The target was the protein component of ribonuclease P from a Syntrophomonadaceae bacterium.

Target sequence: MLNKDYRINKKKDYNNIYDKGKKIPGKYMVVFIAASQCEHSRFGIVASKKVGHAVERNLAKRRLRTVIYQNMGEIKDKVDVIVVARPAIKNAGWDQVNDDYRRIMRRAGLC

Starting binder sequence: SRVKRYLRERRDSVLRRARRASAAEAKRLVENFLAGAIFQFADDDDLDDEDEDVFGDLIDFSAEAFEILEEKDLDSDETIELFRRVMRRLLR

All structures and effects on binding described here were computed, not measured.

## Mutant 1: N32M+A63R

N32M+A63R was expected to weaken the complex greatly, and yielded no reliable bound structure. Binder Asn32, in helix 2, had hydrogen-bonded to target Lys23 and the backbone of Asp19, a role methionine cannot fill. Ala63, in helix 3, had rested against target Arg86, where another arginine could bring crowding and repulsion. Either swap may have been responsible.

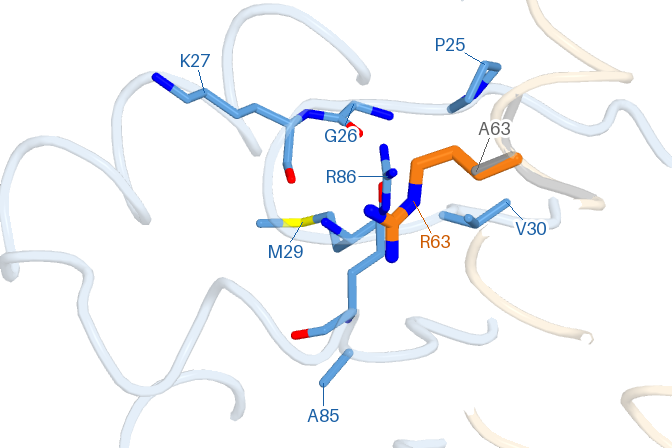
A63R laid onto the earlier pose near target Pro25, Val30 and Arg86, with the old side chain gray, the new one orange and target residues blue. The close-ups each come from a single predicted structure, whose polar contacts are dashed; the discussion ignores those that don't recur across predictions.

## Mutant 2: A63V

The A63V form performed worse in prediction than the best design so far. Valine kept the contact with target Arg86 and added Pro25 and Val30, while binder Phe39 reached target Val46. However, binder Glu67 lost its salt bridge to target Arg107. The branched side chain may have nudged helix 3 out of place.

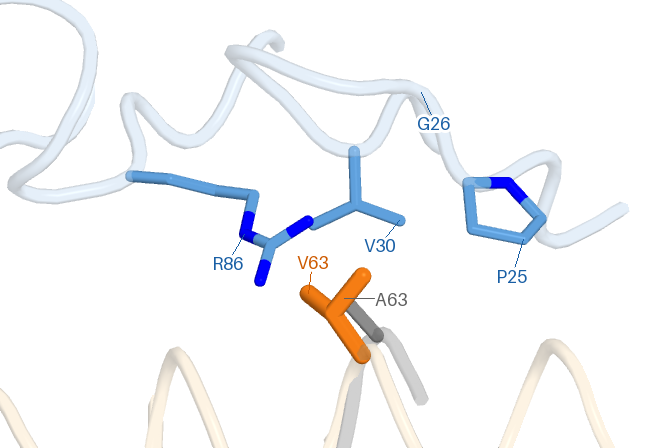
A63V with target Pro25, Gly26, Val30 and Arg86.

## Mutant 3: E52D+A63I

E52D+A63I appeared to compromise predicted binding severely, leaving the binder's placement uncertain. Glu52, in helix 3, had lain against target Lys49 and hydrogen-bonded to its backbone, which the shorter aspartate might not reach. Isoleucine added still more bulk than valine at position 63, although the two effects could not be separated.

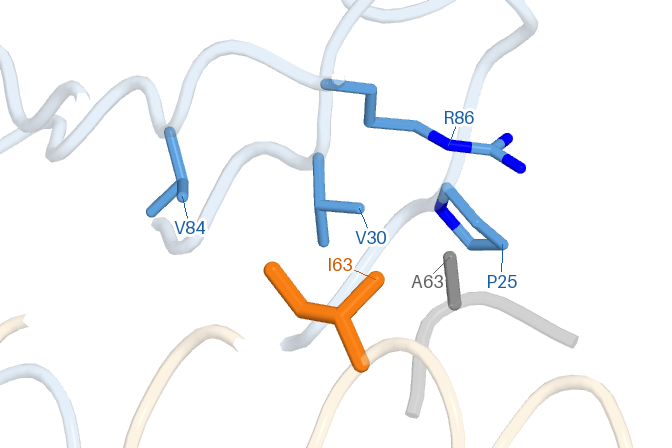
A63I with target Pro25, Val30, Val84 and Arg86.

## Mutant 4: R28M+E31R

R28M+E31R was expected to destabilize the complex sharply, and no dependable pose emerged. Both swaps lay in helix 2, where Arg28 had made no lasting target contact and Glu31 had leaned on target Lys23. Placing a positive charge beside that lysine was a plausible cause, though it was not tested alone.

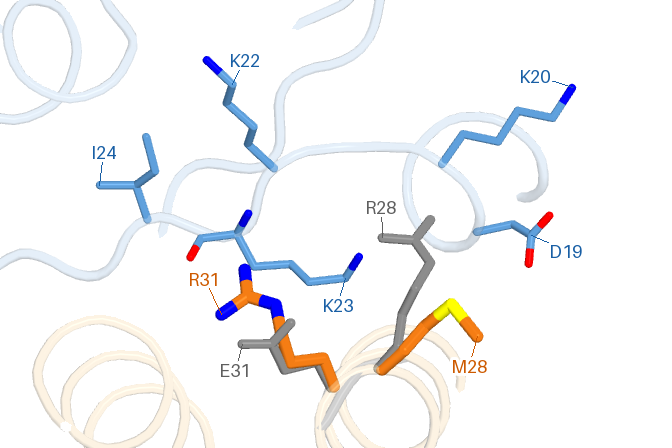
R28M+E31R laid onto the earlier pose near target Asp19, Lys20, Lys22, Lys23 and Ile24.

## Mutant 5: I38W

The I38W form fared far worse in the model than the best design so far and could not be placed with confidence. Ile38, in helix 2, had made a hydrophobic contact with Val84 on a target strand. Tryptophan is also largely nonpolar, but its rigid double ring was probably too big for the space.

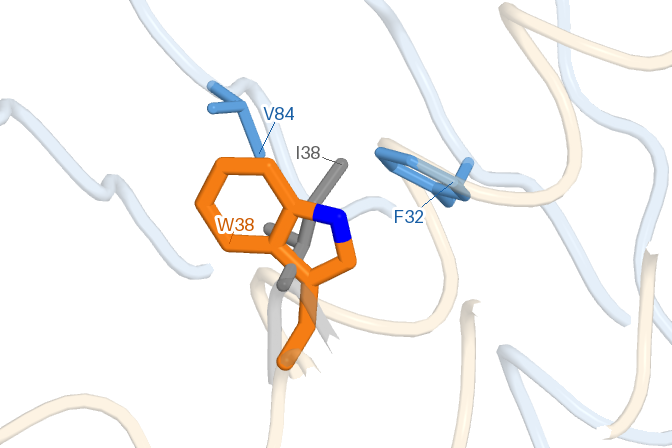
I38W laid onto the earlier pose beside target Phe32 and Val84.

## Mutant 6: F66N

F66N appeared to be highly damaging to predicted binding, with no trustworthy complex obtained. The Phe66 ring, in helix 3, had covered target Lys23, Pro25, Val30 and Phe32. A small, polar asparagine would probably have left much of this mostly nonpolar strand surface uncovered.

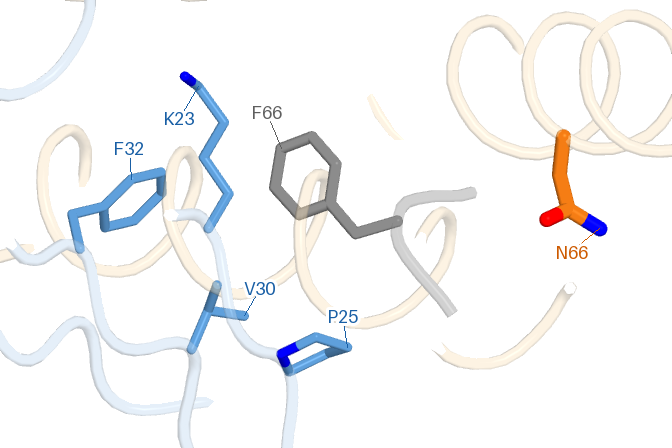
F66N laid onto the earlier pose with target Lys23, Pro25, Val30 and Phe32.

## Mutant 7: A42R

A42R was expected to strengthen the complex, and it became the best design so far. Ala42, in helix 2, had touched only target Val46; arginine retained that contact and extended to Tyr14. Its long side chain can lie along an aromatic ring, which may have accounted for the gain.

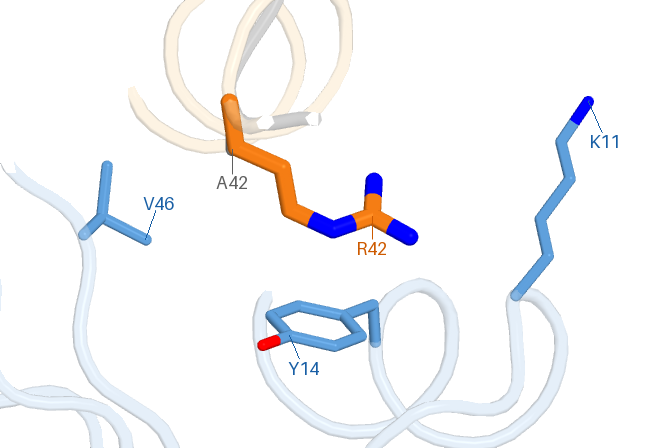
A42R with target Lys11, Tyr14 and Val46.

## Mutant 8: D60M

The D60M form was predicted to perform much worse than the best design so far, and its binding mode was unresolved. Asp60, in helix 3, had formed a salt bridge with target Arg86 and nestled against Pro87. Methionine could offer packing but no charge, suggesting that the ion pair mattered.

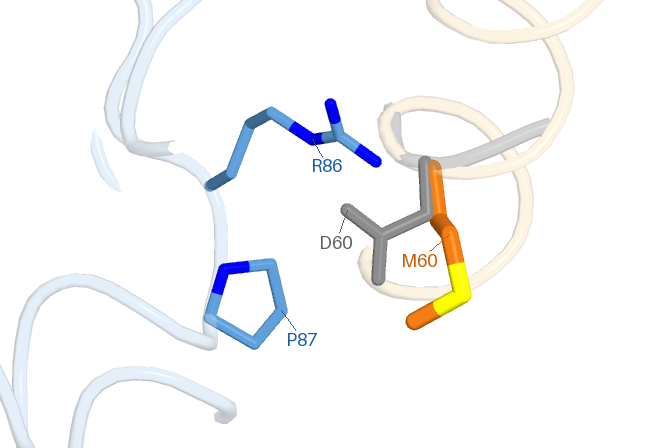
D60M laid onto the earlier pose beside target Arg86 and Pro87.

## Mutant 9: E31A

E31A appeared to undermine predicted binding heavily, giving no reliable pose. Glu31 had packed against target Lys23 without a steady salt bridge. Alanine removed both its reach and its negative charge, and either could have helped to seat helix 2 beside the lysine.

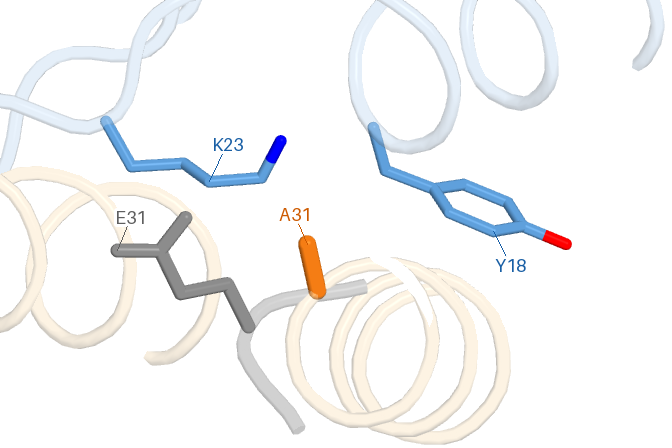
E31A laid onto the earlier pose near target Tyr18 and Lys23.

## Mutant 10: E9Q+R42A

E9Q+R42A was expected to make the complex stronger and was carried forward as the best design so far. Restoring Ala42 gave up that position's contact with target Tyr14 but kept Val46. At position 9, in helix 1, neither glutamate nor glutamine touched the target consistently. This mutant differed from the start only by E9Q, yet surpassed a design that had already improved on the start. Gln9 was therefore favorable, although the contacts did not explain why.

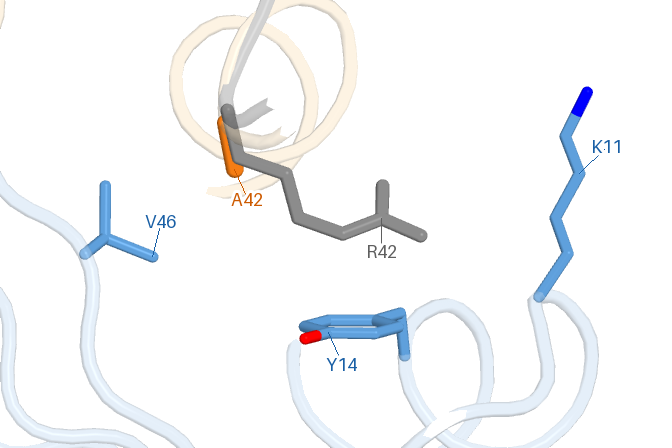
R42A with target Lys11, Tyr14 and Val46.

## Mutant 11: E31D+E52L

The E31D+E52L form fell far below the best design so far in the calculations. Asp31 still touched target Lys23, and Leu52 still touched Lys49, but the hydrogen bond to the Lys49 backbone was gone. Binder Phe55 also lost contact with target Val46. Removing a polar anchor from helix 3 may have loosened it, though shortening residue 31 could also have contributed.

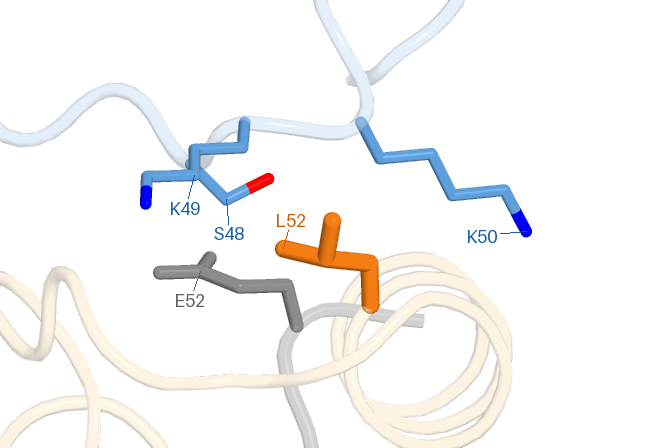
E52L with target Ser48, Lys49 and Lys50.

## Mutant 12: A24E

A24E appeared to be roughly neutral for predicted binding and was not kept. Neither side chain at this helix 2 position engaged the target steadily. The added charge was presumably too remote to matter, even against a target rich in lysine and arginine.

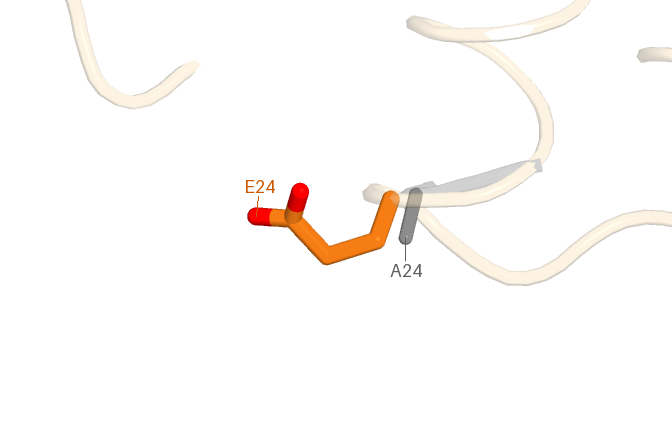
A24E, with no target residue close enough to be drawn.

## Mutant 13: F39W

F39W was expected to weaken the complex drastically, and no convincing bound arrangement was found. In the best design so far, Phe39 of helix 2 sat among target Tyr14, Ile17, Tyr18, Phe32 and Ile82. This hydrophobic pocket between a helix and the strands probably could not accommodate the broader indole ring.

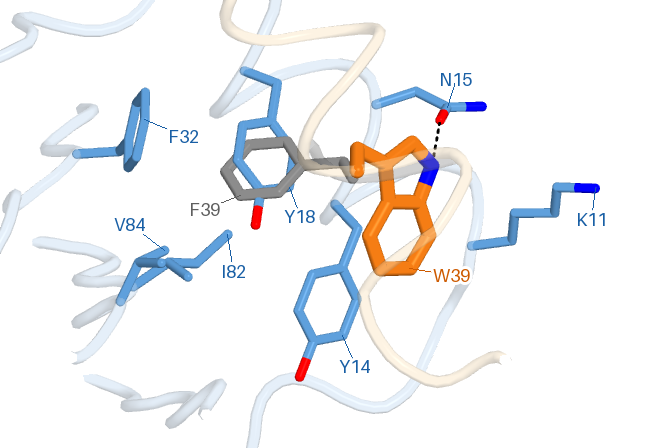
F39W with target residues including Tyr14, Tyr18, Phe32 and Ile82.

## Mutant 14: G36K

The G36K form outperformed the best design so far in prediction and replaced it. Gly36, in helix 2, had only grazed target Tyr18, whereas lysine packed against it. The flexible hydrocarbon stem could cover the ring while leaving its charge in solvent. Replacing glycine may also have steadied the helix.

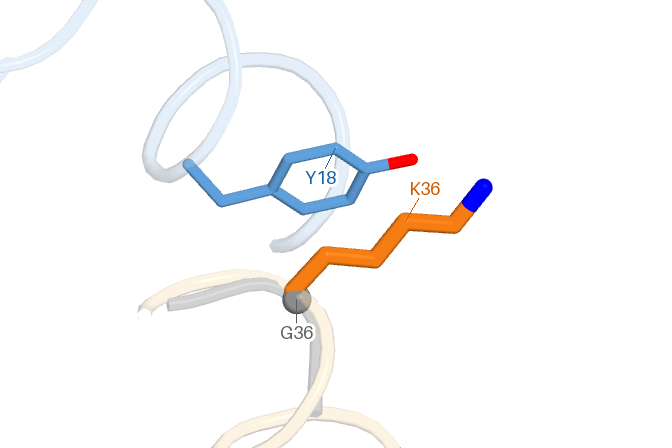
G36K beside target Tyr18.

## Mutant 15: K36F

K36F appeared to compromise predicted binding, so Lys36 was retained. Phenylalanine met target Asn15 and Asp19 instead of Tyr18. Binder Phe39 also shifted, losing target Ile17, Phe32 and Ile82 and gaining Lys11 and Asn15. The stiff ring seemed to draw Phe39 out of its pocket and toward more polar surroundings.

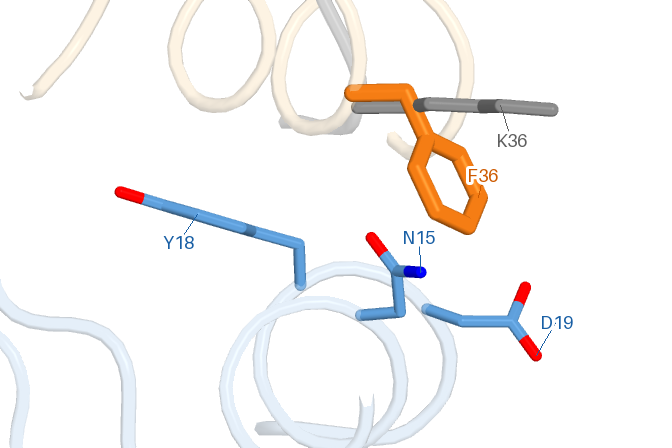
K36F with target Asn15, Tyr18 and Asp19.

## Mutant 16: F39Y

F39Y was expected to leave the complex much weaker. Tyrosine kept target Tyr14 and Tyr18 and gained Asn15, but no longer reached Ile17, Phe32 or Ile82. Binder Asn32 also lost its packing against target Asp19, as did Lys36 against Tyr18. The hydroxyl was probably too long or too polar for the pocket, consistent with the close fit suggested by tryptophan.

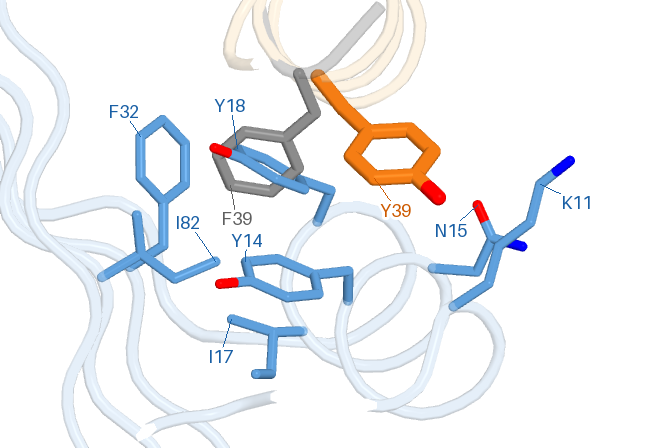
F39Y with target residues including Tyr14, Asn15, Ile17, Tyr18, Phe32 and Ile82.

## The resulting design and the target's preferences

The best design overall was mutant 14, which carried E9Q+G36K relative to the start. It was predicted to bind far better than the starting binder, with a confidently modelled interface.

Final binder sequence: SRVKRYLRQRRDSVLRRARRASAAEAKRLVENFLAKAIFQFADDDDLDDEDEDVFGDLIDFSAEAFEILEEKDLDSDETIELFRRVMRRLLR

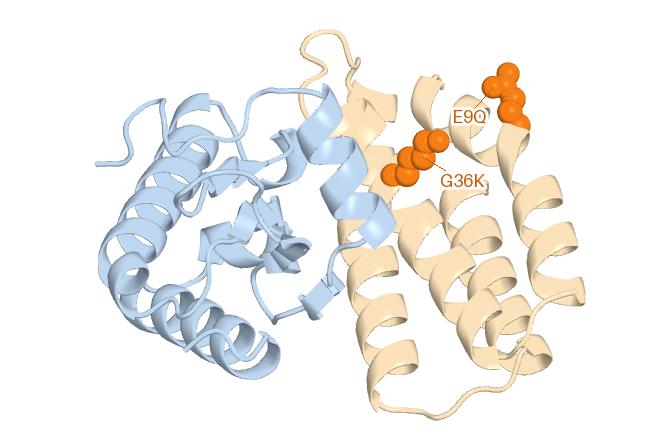
The final complex, with the target pale blue, the binder pale orange and the side chains that differ from the start as orange spheres.

The predictions favored a closely fitted hydrophobic center on binder helices 2 and 3. Phe39 filled the pocket lined by target Tyr14, Ile17, Tyr18, Phe32 and Ile82, Ile38 met Val84, and Phe66 covered the surface around Pro25, Val30 and Phe32. Binder Ala35, Phe55 and Ile59 added packing but were never varied. Position 63 was best left as a small alanine, whereas position 42 accepted alanine or arginine. Flexible Lys36 suited target Tyr18, and glutamine was preferred at position 9 despite making no steady contact.

Around this center, the models favored acidic and hydrogen-bonding side chains facing the target's basic residues. Binder Asp60 paired with target Arg86, Glu67 with Arg107, and Asp53 and Asp57 with Lys50. Binder Glu31 and Asn32 engaged target Lys23, and Glu52 bonded to the Lys49 backbone. Of these, only Glu31 and Asp60 were swapped alone, each at a large predicted cost. The changes to avoid, according to the predictions, were extra bulk at binder positions 38, 39 and 63, a hydroxyl on ring 39, phenylalanine at 36, a small polar residue at 66, and loss of the acids at 31 and 60.